The binder, a nanobody, covered a mostly loop-built surface of the ComEA family DNA-binding protein from Aliamphritea: a largely nonpolar stretch leading into the C-terminal tail, and a neighbouring patch at the start of a helix.

Target sequence: MYIWKYLQTVLISFFLIASAFTSAGNHQLDINTASAVQFAEHLNGVGAKKATAIVAYREQLGGFTDLEQLKDVKGIGEGIFAKNRDRIMLSLPAAPASGPEMKPEAESEPAS

Starting nanobody: QVKLEESGGGLVQAGRSLRLSCAASEHWDNILQMGWFRQAPGKERESVAVIRMDDGSTSYADSVKGRFTISRDNAKKTLYLQMNSLKPEDTAVYYCAALDKYSRTKPSWGQGTQVTVSS

Every structure and outcome here was predicted, and nothing was measured. Target Leu92 lay at the centre of the site, surrounded by binder Gln33, Val50, Leu99 and Pro107. Each trial made substitutions in the template, meaning the best design so far, initially the starting nanobody.

## Trial 1: Positions 105 and 107

Thr105→Arg and Pro107→Arg changed CDR3, where the threonine shared a backbone hydrogen bond with target Leu67 and the proline rested against target Leu92. The predicted loss was large. No reliable pose emerged; two long cations may have been hard to accommodate beside those leucines.

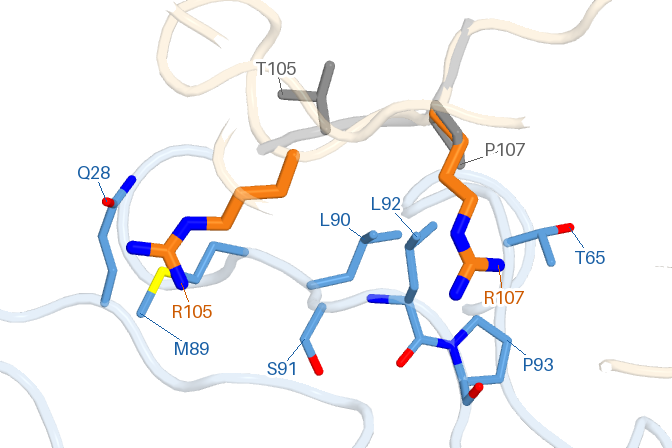
Thr105→Arg and Pro107→Arg overlaid on the earlier pose, with old side chains gray, new ones orange, and target residues, including Thr65 and Leu92, blue. Throughout, dashed lines are the polar contacts of just the one model drawn; some don't hold up in repeat predictions, and the text doesn't count them.

## Trial 2: Positions 50 and 97

Val50→Glu replaced a CDR2 contact with target Leu92, and Ala97→Pro a CDR3 residue that grazed it. The modelled interaction got much weaker, leaving the binder's placement uncertain. A buried carboxylate or a proline-distorted backbone could each have been responsible.

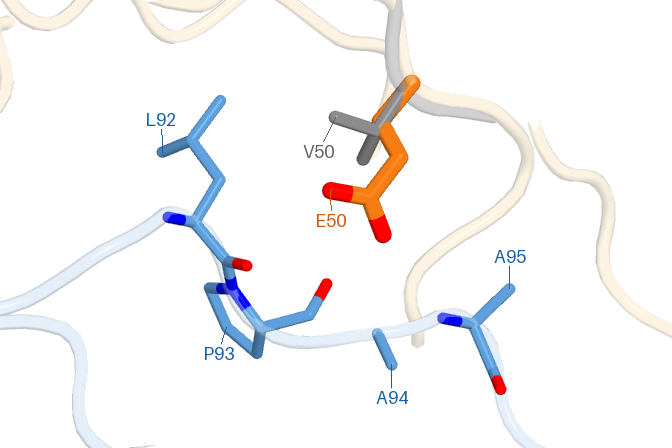
Val50→Glu overlaid on the earlier pose, near target Leu92 through Ala95.

## Trial 3: Positions 30 and 105

Asn30→Ser changed a CDR1 residue without steady contacts, while Thr105→Ser trimmed the partner of target Leu67. The variant came out behind in the prediction, without a dependable pose. Serine can form the same backbone bond, so the missing methyl or the CDR1 change may have mattered.

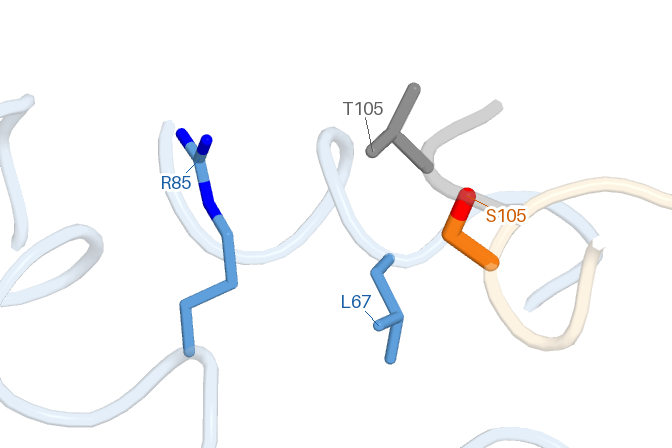
Thr105→Ser with target Leu67 and Arg85.

## Trial 4: Positions 50 and 97

Val50→Ile and Ala97→Ile enlarged a firm and a marginal neighbour of target Leu92. Predicted binding was sharply reduced, and no clear arrangement emerged. Both positions stayed nonpolar, which suggested crowding.

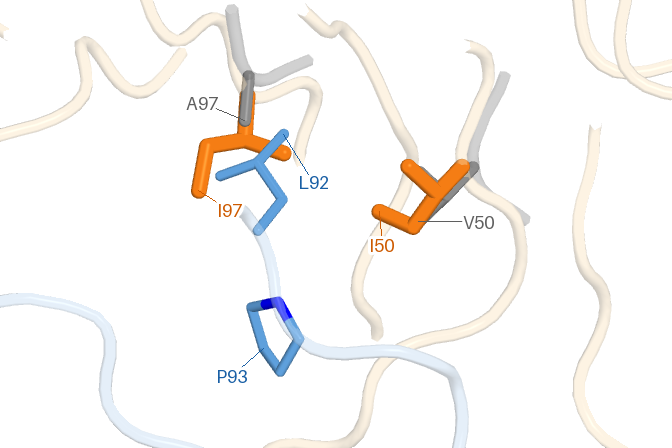
Val50→Ile and Ala97→Ile with target Leu92 and Pro93.

## Trial 5: Positions 33 and 104

Gln33→Tyr replaced a CDR1 amide hydrogen-bonded to the backbone of target Leu92. Arg104→Lys altered a CDR3 residue that lay against target Met89 and paired backbones with target Leu90. The variant was predicted to bind much more weakly and could not be placed reliably. Tyrosine probably could not reproduce the amide's bond, though lysine also lacks arginine's broad, flat tip.

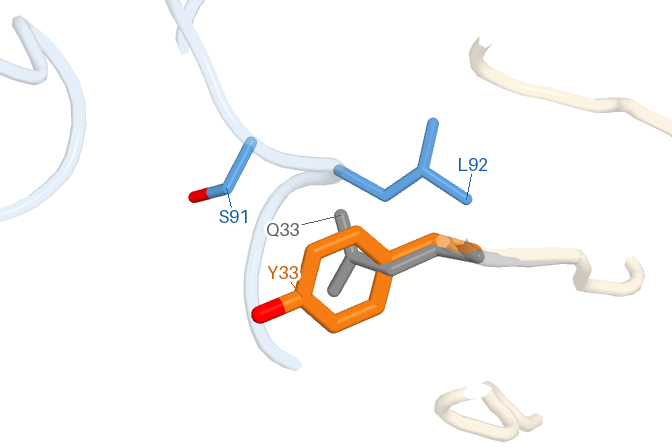
Gln33→Tyr overlaid on the earlier pose, beside target Ser91 and Leu92.

## Trial 6: Positions 50 and 104

Val50→Phe and Arg104→Trp put aromatic rings at the contacts with target Leu92 and Met89. A large predicted loss followed. The pose was unresolved, perhaps because the rings needed more room than these sites offered.

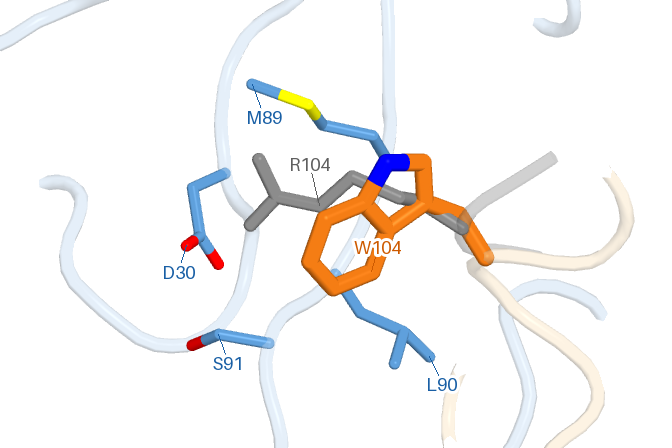
Arg104→Trp overlaid on the earlier pose, near target Asp30 and Met89.

## Trial 7: Positions 104 and 107

Arg104→Leu and Pro107→His changed the residues lying against target Met89 and Leu92, respectively. This pair fell far behind in the prediction, with no trustworthy contacts. Leucine gave up charge and reach, and histidine's polar ring may have fitted poorly beside target Leu92.

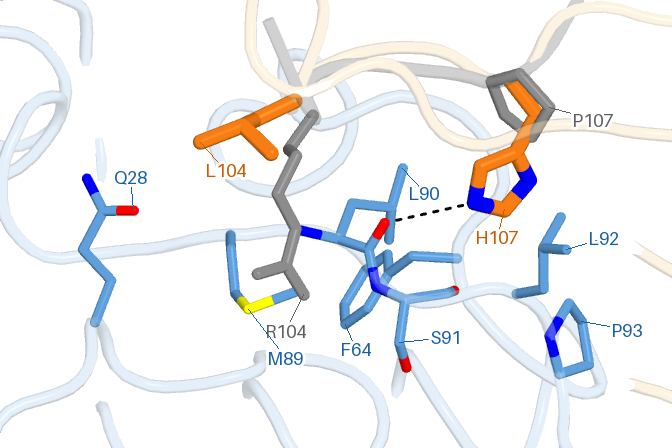
Arg104→Leu and Pro107→His with target Phe64 and Met89 through Pro93.

## Trial 8: Positions 99 and 104

Leu99→Ile reshaped a CDR3 side chain spanning target Leu90, Ser91 and Leu92, while Arg104→Lys shortened the neighbour of target Met89. The modelled interaction became far weaker and its geometry uncertain. With hydrophobicity and charge preserved, shape probably mattered at one or both positions.

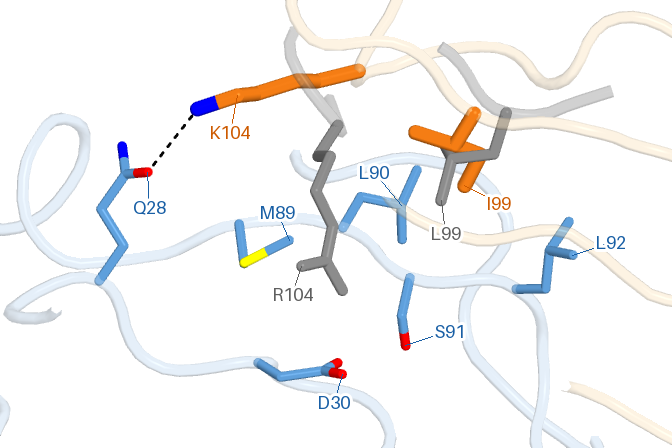
Leu99→Ile and Arg104→Lys with target Asp30 and Met89 through Leu92.

## Trial 9: Positions 52 and 54

Arg52→Asn and Asp54→Glu altered CDR2 residues that made no lasting target contact. Predicted binding was essentially unchanged, and the template was kept. Neither replacement engaged the target, which probably explained the tolerance.

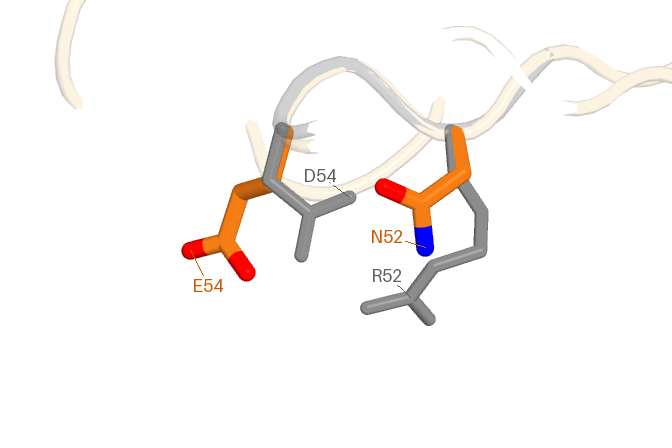
Arg52→Asn and Asp54→Glu, with the old binder overlaid on the new pose and no target residue near enough to draw.

## Trial 10: Positions 35 and 104

Gly35→Trp added bulk where CDR1 just brushed target Leu92, and Arg104→Val cut back the side chain on target Met89. The result was a large predicted loss without a settled pose. Tryptophan may have obstructed the target leucine, or valine may have fallen short of the methionine.

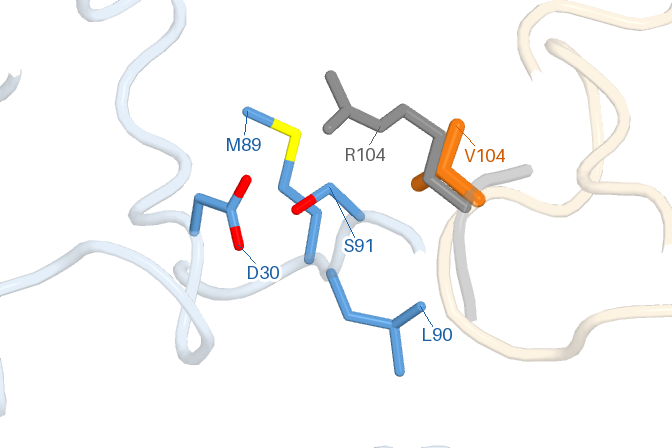
Arg104→Val overlaid on the earlier pose, near target Asp30 and Met89.

## Trial 11: Positions 99 and 106

Leu99→Pro replaced the contact along target Leu90 to Leu92, and Lys106→Asn the CDR3 residue against target Asp66. Predicted binding dropped steeply, and the complex was poorly defined. Lost nonpolar surface, a constrained backbone and a missing positive charge were all plausible causes.

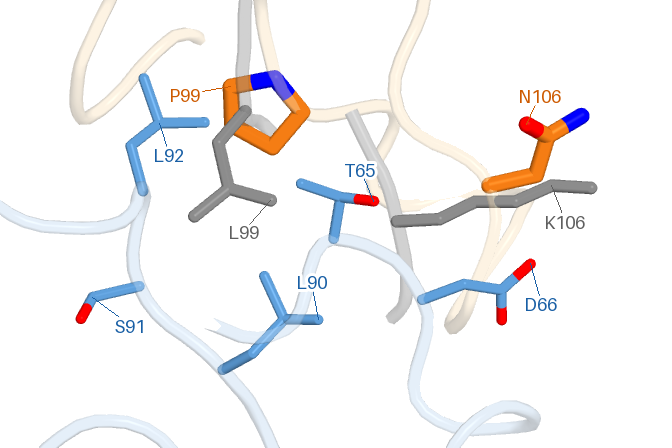
Leu99→Pro and Lys106→Asn overlaid on the earlier pose, near target Asp66 and Leu90 through Leu92.

## Trial 12: Positions 99 and 104

Leu99→Ile and Arg104→Glu changed the pair covering target Met89 through Leu92. The variant was predicted to bind far more weakly, with no secure placement. Target Asp30 may have repelled the glutamate, but Ile99, shared with trial 8, could also have accounted for both losses.

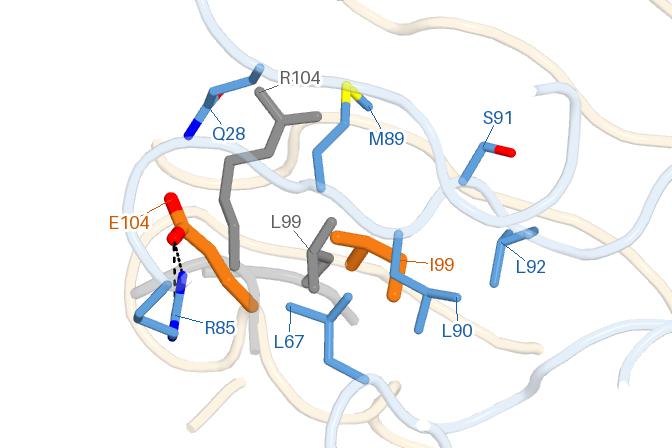
Leu99→Ile and Arg104→Glu with target Arg85 and Met89 through Leu92.

## Trial 13: Positions 105 and 107

Thr105→Val and Pro107→Val changed the partners of target Leu67 and Leu92. The predicted gain was large, and this became the template. Val105 kept the threonine's contacts, while Val107 still touched target Leu92 and added packing and a backbone hydrogen bond with target Thr65. Proline has no backbone NH to donate, so valine plausibly supplied one while staying compact and nonpolar, although neither substitution was tested alone.

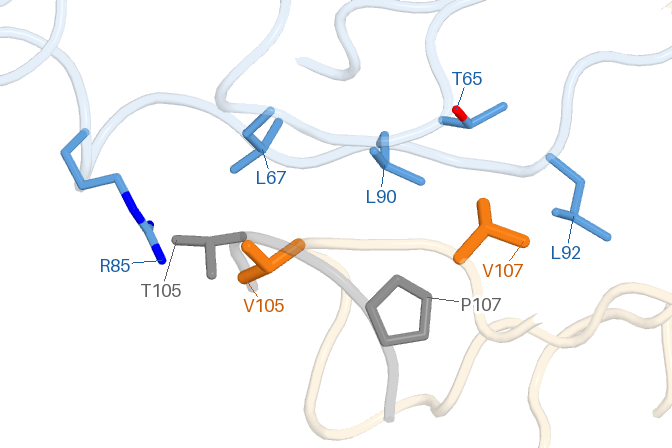
Thr105→Val and Pro107→Val with target Thr65, Leu67 and Leu92.

## Trial 14: Positions 33 and 59

Gln33→Trp replaced the residue touching target Ser91 and bonding to the Leu92 backbone; Ser59→Tyr enlarged a CDR2 residue skimming target Ala94 and Ala95. The modelled interaction got much weaker. Trp33 kept the packing but lost the hydrogen bond, Tyr59 met target Ala94, and binder Leu99 lost touch with target Leu92. A peripheral contact apparently could not compensate for a disturbed centre.

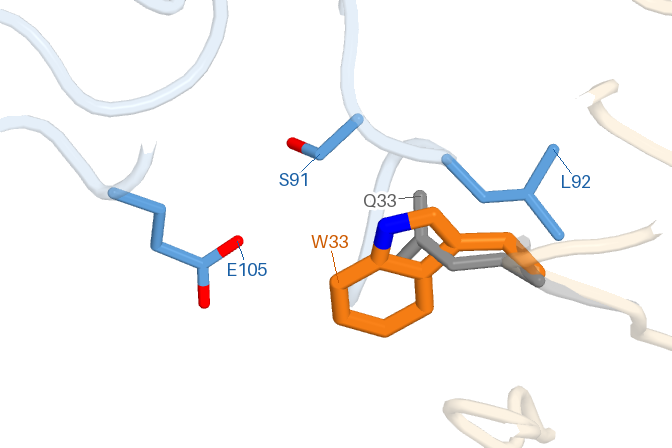
Gln33→Trp near target Ser91, Leu92 and Glu105, with the old binder overlaid on the new pose.

## Trial 15: Positions 105 and 106

Val105→Thr restored the original residue at target Leu67, and Lys106→Arg replaced a lysine now salt-bridged to target Asp66. The variant came out ahead in the prediction and became the template. Thr105 held the same contacts, and Arg106 touched target Asp66 without the bridge. Elsewhere, binder Arg104 gained a salt bridge to target Asp30, so a subtle shift of CDR3 may have been behind the gain.

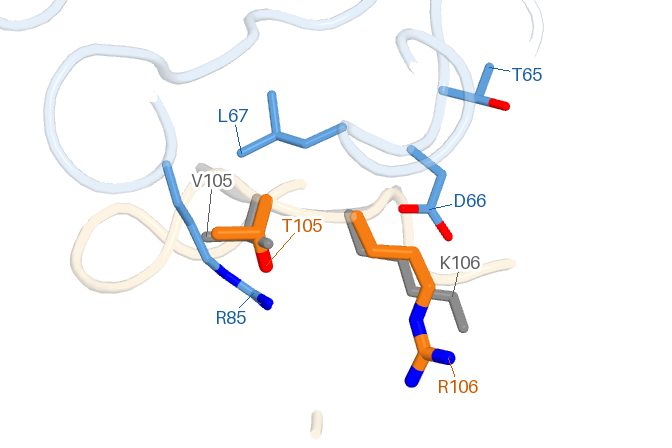
Val105→Thr and Lys106→Arg with target Asp66 and Leu67.

## Trial 16: Positions 59 and 99

Ser59→Gly removed a side chain grazing target Ala94 and Ala95, and Leu99→Arg changed the one covering target Leu90 to Leu92. Predicted binding was greatly reduced, and no convincing pose remained. Losing leucine's fit seemed the likelier cause, as isoleucine and proline there had also accompanied large losses.

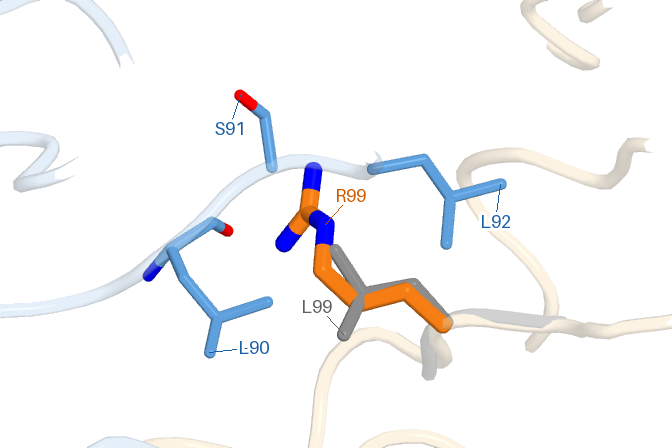
Leu99→Arg overlaid on the earlier pose, beside target Leu90 through Leu92.

## Trial 17: Positions 50 and 106

Val50→Ile enlarged a neighbour of target Leu92, while Arg106→Ile removed the charge beside target Asp66. The design fell far behind in the prediction, its orientation uncertain. Crowding at position 50 would fit trial 4, but a nonpolar group beside the aspartate may also have cost something.

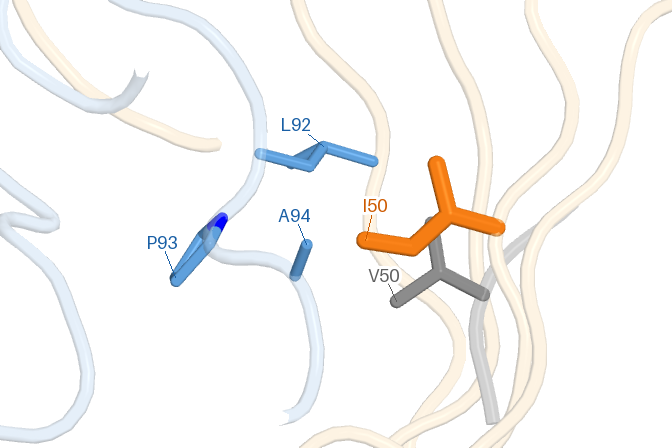
Val50→Ile with target Leu92, Pro93 and Ala94.

## Trial 18: Positions 32 and 106

Leu32→Phe changed a CDR1 residue without steady contacts, and Arg106→Lys reverted the residue against target Asp66. Predicted binding was improved, and both were kept. Lys106 regained its salt bridge, a plausible source of the gain. Phe32 made no lasting target contact, so any contribution from it went unexplained.

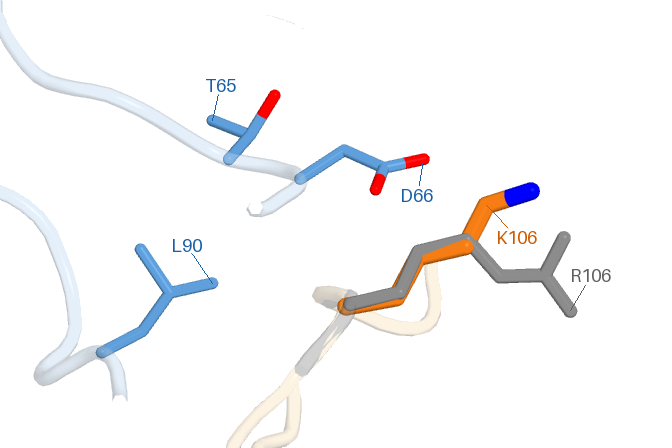
Arg106→Lys with target Thr65, Asp66 and Leu90.

## The resulting design

Trial 18 gave the best design, predicted to bind far more tightly than the start while differing only by Leu32→Phe and Pro107→Val.

Final nanobody: QVKLEESGGGLVQAGRSLRLSCAASEHWDNIFQMGWFRQAPGKERESVAVIRMDDGSTSYADSVKGRFTISRDNAKKTLYLQMNSLKPEDTAVYYCAALDKYSRTKVSWGQGTQVTVSS

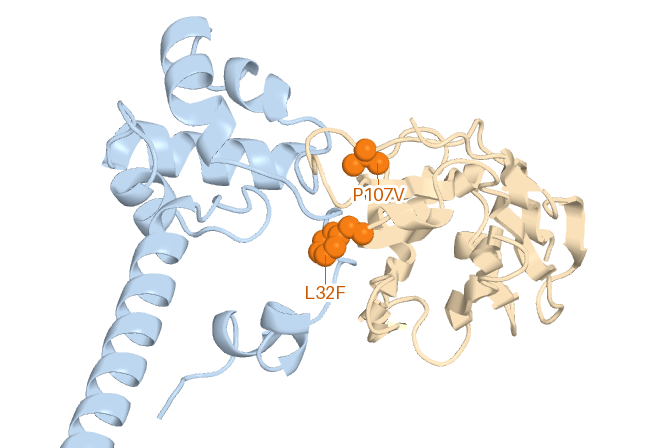
The final complex, with the target pale blue, the binder pale orange, and binder Phe32 and Val107 as orange spheres.

## What the target wants

The predictions favored a close fit around target Leu92, built from binder Val50, Leu99 and Val107, with the Gln33 amide bonding to its backbone. They also favored CDR3 backbone pairing from positions 104, 105 and 107 to target Leu90, Leu67 and Thr65, which argued for a compact residue with a free NH at 107. Threonine or valine suited 105, and binder Arg104 and Lys106 matched target Asp30 and Asp66. In the framework, Phe37, Ser47, Ala61 and Asp62 held the target stretch from Pro93 to Pro96, while Trp109 covered target Thr65.

Because substitutions came in pairs, individual blame remained uncertain. Still, the predictions argued against bulk or charge around target Leu92, aromatic replacements for binder Gln33, and even conservative changes to binder Val50, Leu99 or Arg104.